The target is a bacterial histidine phosphatase family protein.

Target sequence: MDRLTTFFFLRHAEAANPDVYHGAESDVSLGPRGIEQAERVAQFLAEKKITRLVSSGMKRARETALRIAAACNLEIEIQPRLHERRVGTLSGTVNNLPDGPWRKTLNRWQAGEINFAPEGSESFADIRNRVVPIWEDLAARHAGERVAVVAHGTVLKVLYLTLLPEWSVSDWDKMGVIPNVGVTEFNGEGKTWKAECLNLIPPKVLLARPPVD

Starting binder sequence: KKRKAPAAGPGPNGAMNPENEADALEILAEMQEIHEAGMSVGPDRMKELFKELYAILKEEEYSDKELLDILRDAMQASPEAMEFFRELLASL

Folding the sequences together gives this model.
Amino acid sequence: MDRLTTFFFLRHAEAANPDVYHGAESDVSLGPRGIEQAERVAQFLAEKKITRLVSSGMKRARETALRIAAACNLEIEIQPRLHERRVGTLSGTVNNLPDGPWRKTLNRWQAGEINFAPEGSESFADIRNRVVPIWEDLAARHAGERVAVVAHGTVLKVLYLTLLPEWSVSDWDKMGVIPNVGVTEFNGEGKTWKAECLNLIPPKVLLARPPVD
Amino acid sequence: KKRKAPAAGPGPNGAMNPENEADALEILAEMQEIHEAGMSVGPDRMKELFKELYAILKEEEYSDKELLDILRDAMQASPEAMEFFRELLASL
């Protein structure tokens, strides 16, 4: 009898300088709180019988995955094309301005303009077309396994809004922020997939903060 | 606070008092369940849990920013939900 395939998707832990937007153009490391988050989520995932570990090639994702790899005794499969959205000149800028370019982009996507992108950046459709085939390949190659995937906030949100039948791009704001180390569990096979949880942070991970030294 | 508190703040590396940690974890788990059911399900219970969490985290010397970050992360909060928590925080 075939086993269902399980994916544990998570956004990398908190990056250094977390109040600015870090697109694919910014290859920043984890900050001190992010290191603690990564260690705690790795202990949580160590209890999930994970058999495969995948990460984007970006430093913050790889550093998160390294803690998971150590706790689960797994090697990391690098998927360079799982990198964050290319955002052009927005990378390194304050990311929550109410009338800023990012908010304006999100409003247009939610209105159905999924091909819209500011110069030098990726649209919703660009990300979907880049990421969905990677997920399909992983699902085929690791059928019946329990696969952890470390990626990025915008990339994961595009994936969730595309793959889960109760969600669509118009629900971008309804889904909320994809939290650092938030775990989303997909179970399924073939064309039938269900989220068992969406963006769940284990309580011990929530309490992480920079170590006192 | 009248009790003897030789280490009122967190331990080395930011470790919480174990009893405070257990209480905070329990509160956060319930807040997450309410959030998954929808923010309109039990707003009075959510306010009560917020106040309990606030008291524990302030005893452990978490900052207001850290509290709001924890809540944002725990509940995947929309901007409207975060406004709710900011207003509660301001009332304390």

All structures and outcomes here are computed predictions, not measurements, and real binding may differ.

## Design 1

The binder's loop residue N13 grazes target V212, while E21 in helix 1 brushes target R40 and L207. Is the N13D/E21R variant worth synthesizing for tighter binding?

No, it is predicted to bind far worse, and no reliable bound arrangement emerges. Repulsion between the new arginine and target R40 is plausible, but N13D may contribute.

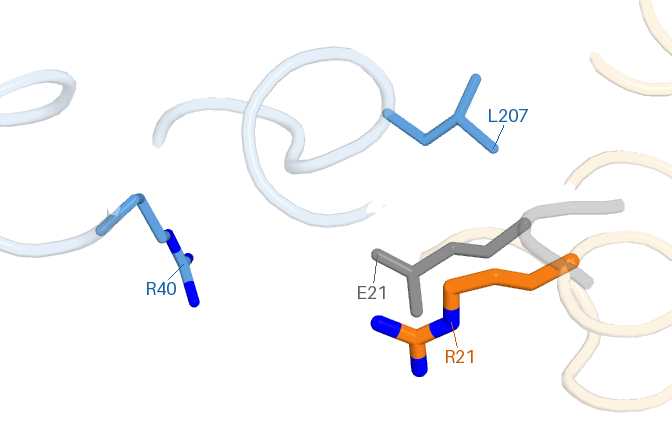
E21R beside target R40 and L207, with the old side chain gray, the new one orange and target residues blue. These views use one predicted model apiece and draw its polar contacts as dashes; the text counts only contacts that most of the models share.

## Design 2

Binder P10, in a loop, has no lasting target contact, while the backbone of E60 in helix 2 hydrogen-bonds to target R209. Do P10L and E60I make the binder stick better?

No, predicted binding weakens. L10 stays unengaged and I60 only skims target R209, although binder E66 gains a salt bridge to it. Removing a negative charge near that arginine may be the cost.

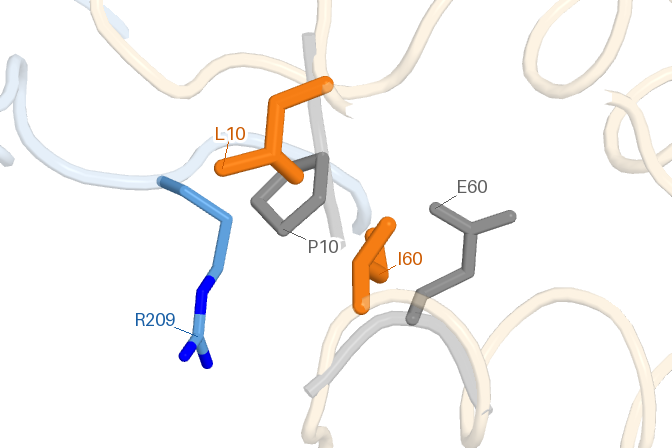
E60I and P10L, with target R209.

## Design 3

Suppose P10I and E61L are introduced, replacing the same proline and a loop glutamate that lightly touches target R209. What happens to binding?

Little change is predicted. I10 finds no steady partner and L61 still only brushes target R209, suggesting that neither position contributes much.

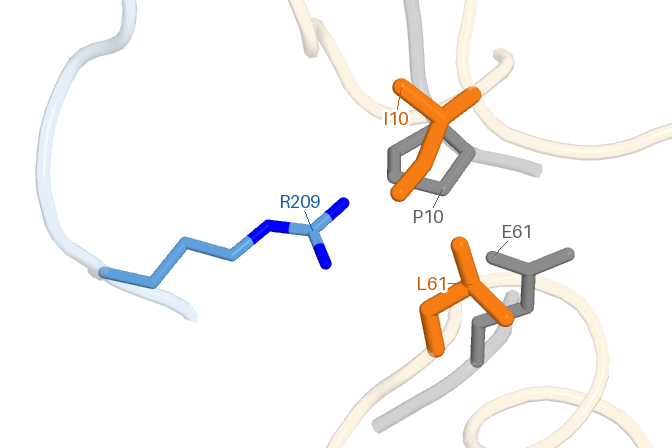
E61L and P10I, with target R209.

## Design 4

Binder D73 in helix 3 forms a salt bridge with target R33 and rests against target I201. Does D73F, together with P10Q at the unengaged loop position, leave binding unchanged?

No, modelled binding goes down. Q10 stays free, while F73 packs against target P179 and I201 and shares a backbone-to-backbone hydrogen bond with the latter. The binder shifts, with its E61, Y62 and A74 gaining contacts. These additions may not repay the lost salt bridge and altered seating.

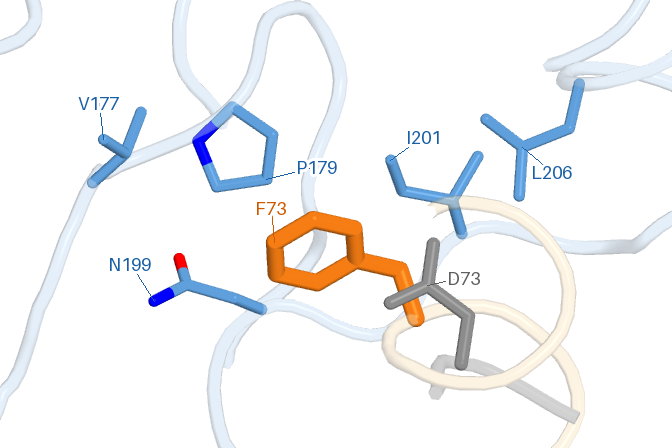
D73F among target V177, P179, N199, I201 and L206, with the old binder laid onto the new pose.

## Design 5

The binder's loop residue Y62 hydrogen-bonds to the backbone of target L207 and lies against target R209. Is this binder improved by Y62W?

It appears so: predicted binding rises, and this becomes the parent sequence. W62 gives up the hydrogen bond but packs against both target residues, which probably suit its broader ring. Binder L28 gains contact with target P203, and target R209 trades its hydrogen bond with binder E60 for a salt bridge with binder E66.

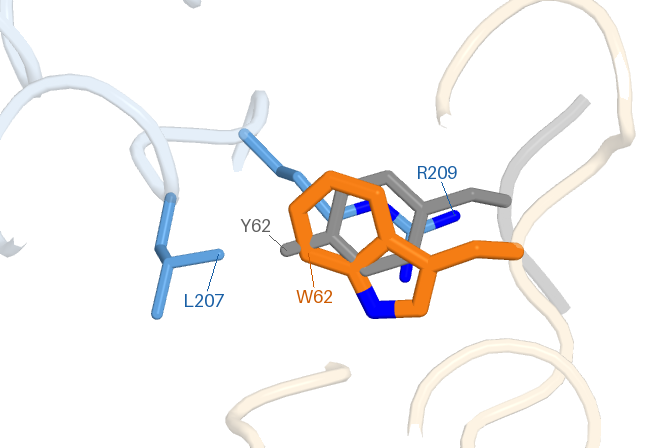
Y62W beside target L207 and R209.

## Design 6

In the parent sequence, E60 now only grazes target R209. Is E60K worth making for tighter binding?

No, binding is expected to be far worse. K60 still skims target R209, but binder M16 and L28 lose their packing on target L207 and L206, respectively, and binder Q32 loses a hydrogen bond to target I201. Binder D73 gains contact with target L206. A positive charge near the arginine may unsettle the interface, consistent with the smaller penalty in the design carrying neutral I60.

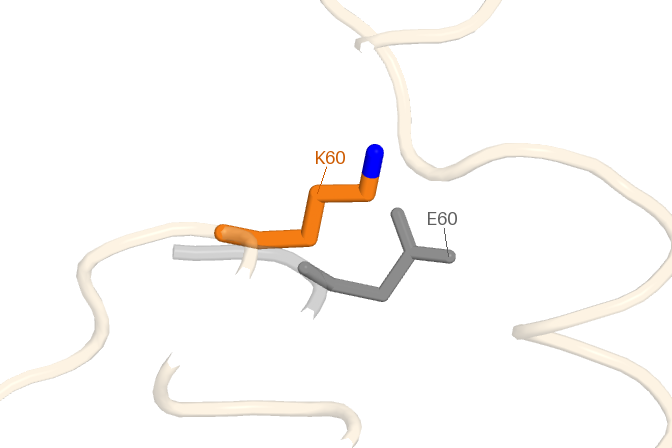
E60K, with no target residue close enough to draw.

## Design 7

Binder A5 sits in a loop without steady target contact, while L25 in helix 1 packs against target P203, K204 and L207. Do A5P and L25V make the binder stick better?

Yes, predicted binding improves, and both join Y62W in the parent sequence. P5 remains unengaged. V25 keeps target P203 and K204, while neighboring binder A24 regains its packing on target L207. The smaller valine may let the helix settle more snugly, though its effect cannot be separated from that of A5P.

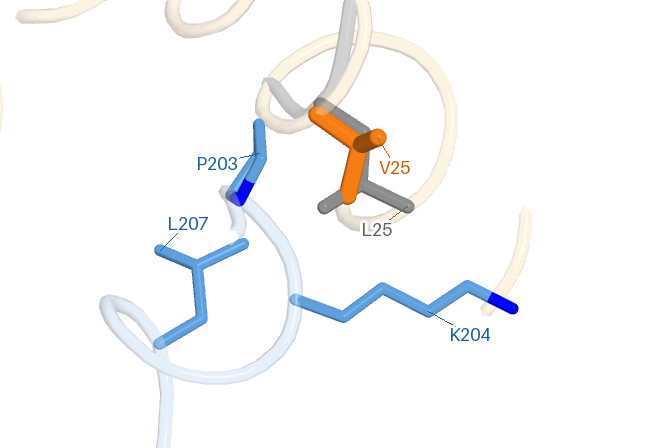
L25V beside target P203, K204 and L207.

## Design 8

In the binder's loops, E61 brushes target R209 and Q76 rests on target P179 and N199. What happens to binding with E61H and Q76R?

Predicted binding hardly moves, so the parent sequence stays. H61 remains at the edge of target R209, and R76 swaps its packing for a hydrogen bond to the backbone of target L198, perhaps an even exchange.

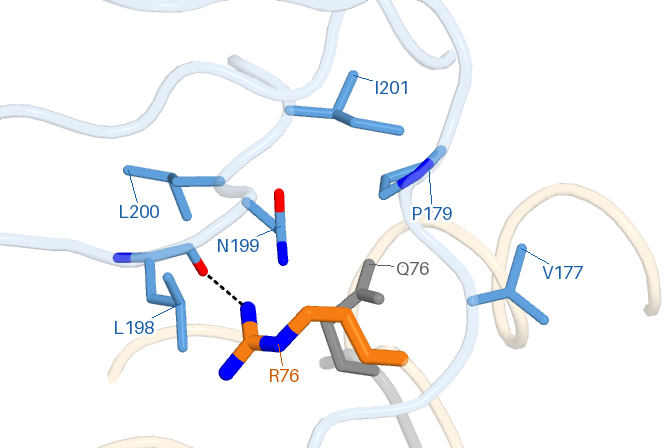
Q76R among target V177, P179, L198, N199, L200 and I201.

## Design 9

Binder V25 contacts target P203 and K204, and binder W62 covers target L207 and R209. Do V25M and W62R leave binding unchanged?

No, computed binding falls sharply. M25 keeps the same partners, and binder I70 gains packing on target L206. R62 hydrogen-bonds to the backbone of target L207 but lies against the likewise positive target R209. Repulsion and loss of the aromatic ring are likely causes, although methionine's extra bulk may also matter.

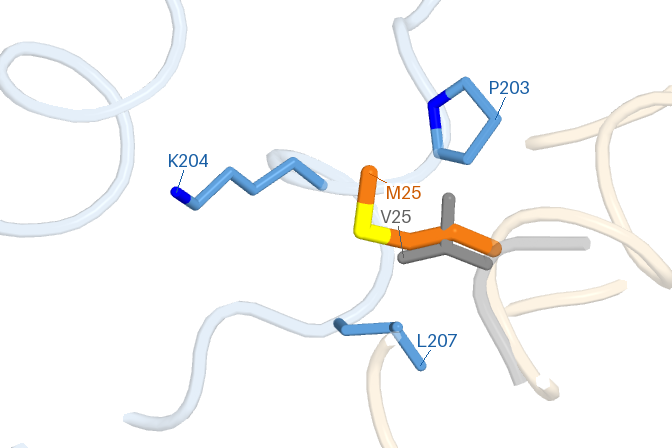
V25M beside target P203, K204 and L207.

## Design 10

P43 in binder helix 2 has no lasting contact with the target. Is this binder improved by P43L?

It appears not; the prediction is about the same. L43 also finds no partner, presumably because it lies outside the interface.

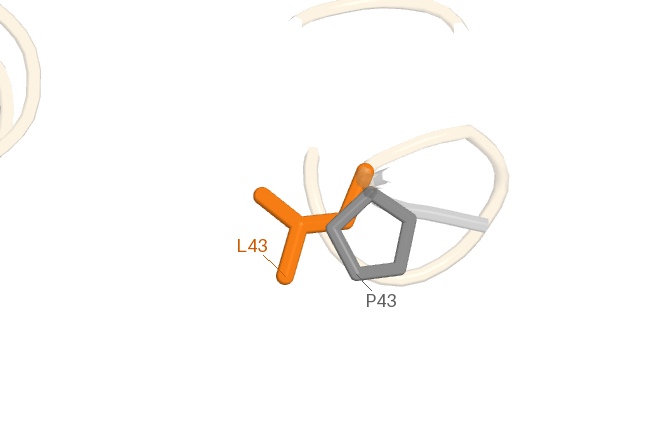
P43L, with no target residue close enough to draw.

## Design 11

Binder Q32 in helix 1 hydrogen-bonds to the backbone of target I201, while I70 in helix 3 grazes target L206 and L207. Is Q32V/I70T worth synthesizing for tighter binding?

No, it is predicted to bind far worse. V32 disengages, T70 only brushes target L206, and binder D73 stops packing on target I201. Valine's side chain cannot hydrogen-bond, which may explain much of the loss, though I70T could share the blame.

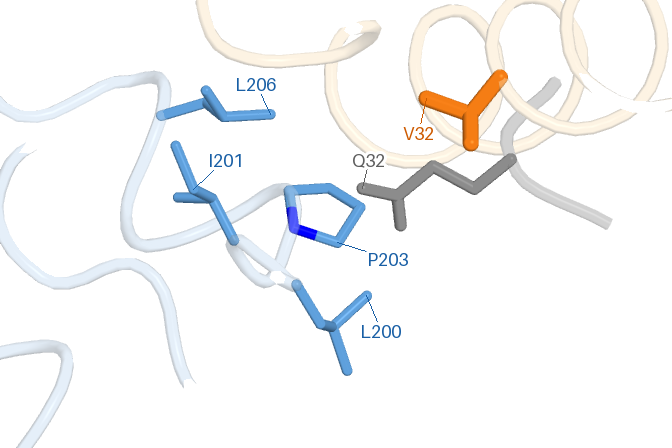
Q32V near target L200, I201, P203 and L206.

## Design 12

E66 in binder helix 3 forms a salt bridge with target R209. Does E66V make the binder stick better?

No, modelled binding stays roughly where it was, and E66 is kept. V66 packs against target P210 and P211, binder W62 moves from target R209 to P210, and binder M16 leaves target L207. New nonpolar packing on the prolines may offset the losses.

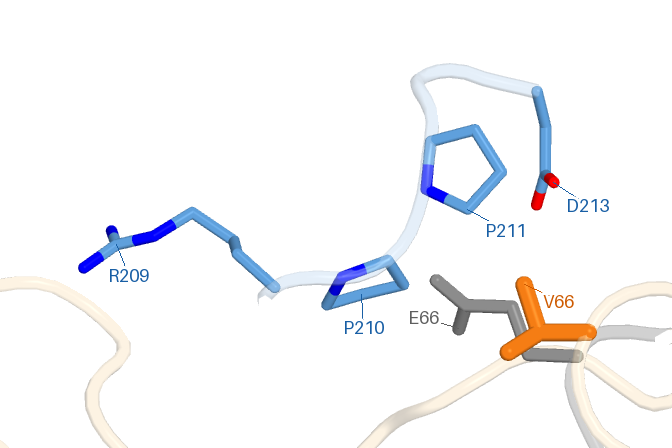
E66V beside target R209, P210, P211 and D213.

## Design 13

In binder helix 1, A24 rests on target L207 and Q32 hydrogen-bonds to target I201. Suppose A24R and Q32L are introduced: what happens to binding?

It is expected to weaken greatly. R24 still meets target L207, but binder M16 no longer does, and L32 merely skims target P203. Both the missing hydrogen bond and crowding by the long arginine could contribute.

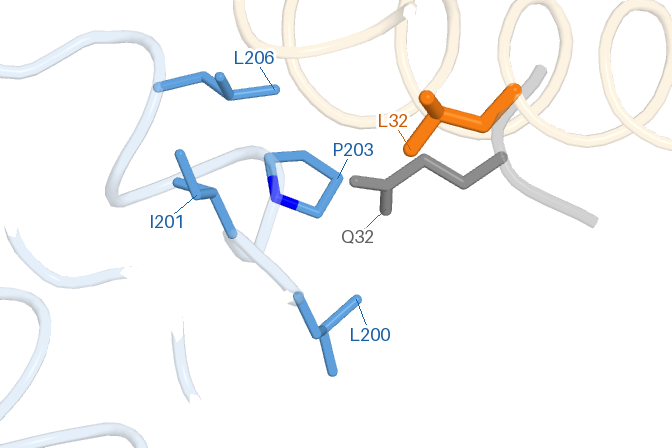
Q32L near target L200, I201, P203 and L206.

## Design 14

Binder A29 lightly touches target P203, one helical turn from the Q32 side chain that bonds to target I201. Do A29Y and Q32V leave binding unchanged?

No, predicted binding drops steeply. Y29 packs against target P203, but V32 holds no contact. Binder A24 and L28 lose target L207 and L206, respectively, and target R209 exchanges its salt bridge with binder E66 for a hydrogen bond to the backbone of binder E60. Losing glutamine is again a suspect, and the bulky tyrosine may also disturb helix packing.

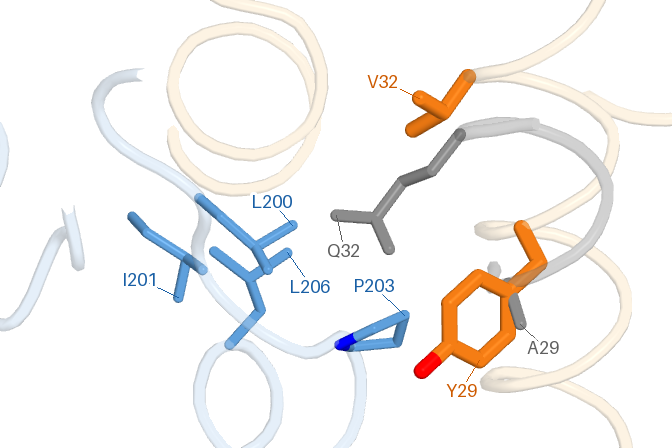
Q32V and A29Y near target L200, I201, P203 and L206.

## Design 15

In the parent sequence, E21 forms a salt bridge with target R40 and A24 sits against target L207. Is this binder improved by E21G and A24M?

It appears not; computed binding is far worse. G21 loses the salt bridge and only grazes target L207. M24 packs on that leucine while binder M16 leaves it, and binder Q76 gains a hydrogen bond to the backbone of target L198. Lost charge pairing, a helix loosened by glycine and crowding by methionine are all plausible causes.

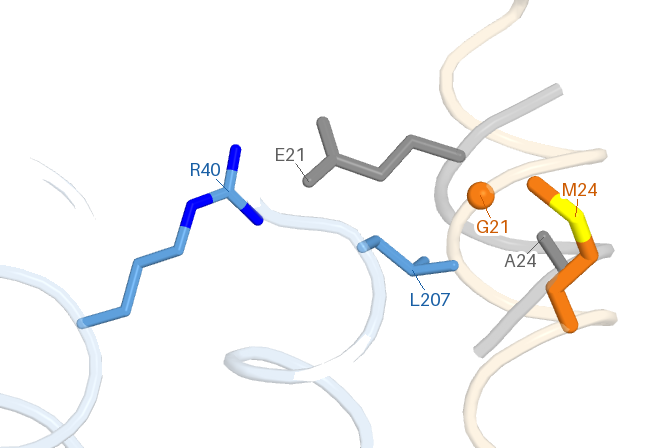
E21G and A24M beside target R40 and L207.

## Design 16

Binder Q32 bonds to the backbone of target I201, and binder Q76 lies against target P179 and N199. Is Q32M/Q76G worth making for tighter binding?

No, weaker binding is predicted. M32 only brushes target L200, I201, P203 and L206, G76 holds no contact, and binder L28 loses target P203. Loose nonpolar contacts probably cannot replace the hydrogen bond, and glycine has no side chain to pack.

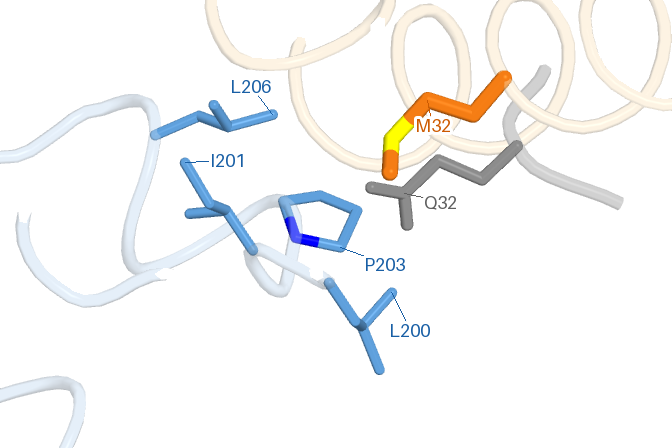
Q32M near target L200, I201, P203 and L206.

## What this target wants

The best design carries A5P, L25V and Y62W. It has a confidently modelled interface and is predicted to bind far better than the start.

Final binder sequence: KKRKPPAAGPGPNGAMNPENEADAVEILAEMQEIHEAGMSVGPDRMKELFKELYAILKEEEWSDKELLDILRDAMQASPEAMEFFRELLASL

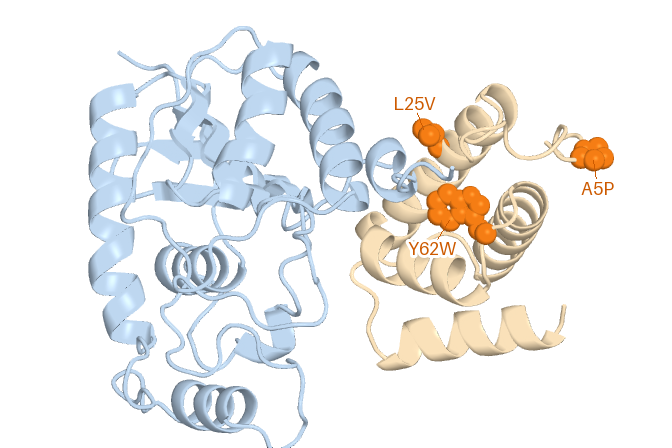
The final complex, with the target pale blue, the binder pale orange and side chains that differ from the start as orange spheres.

The predictions favor nonpolar packing over target P203, K204, L206 and L207, supplied by binder M16, A24, V25, L28 and A74. Small side chains appear to suit binder positions 24 and 25, although neither is changed alone. Tryptophan at binder position 62, against target L207 and R209, is the only individually isolated gain.

Around this patch, they favor binder Q32 bonding to the backbone of target I201, binder E21 pairing with target R40, and binder D73 resting on target I201. Binder Q76 packs on target P179 and N199, though arginine seems tolerated there, as is valine at binder position 66.

The predictions argue against positive charge at binder positions 60 and 62, near target R209, and against phenylalanine at binder position 73. Every design that replaces the binder's E21 or Q32 also has weaker predicted binding, although each carries a second change.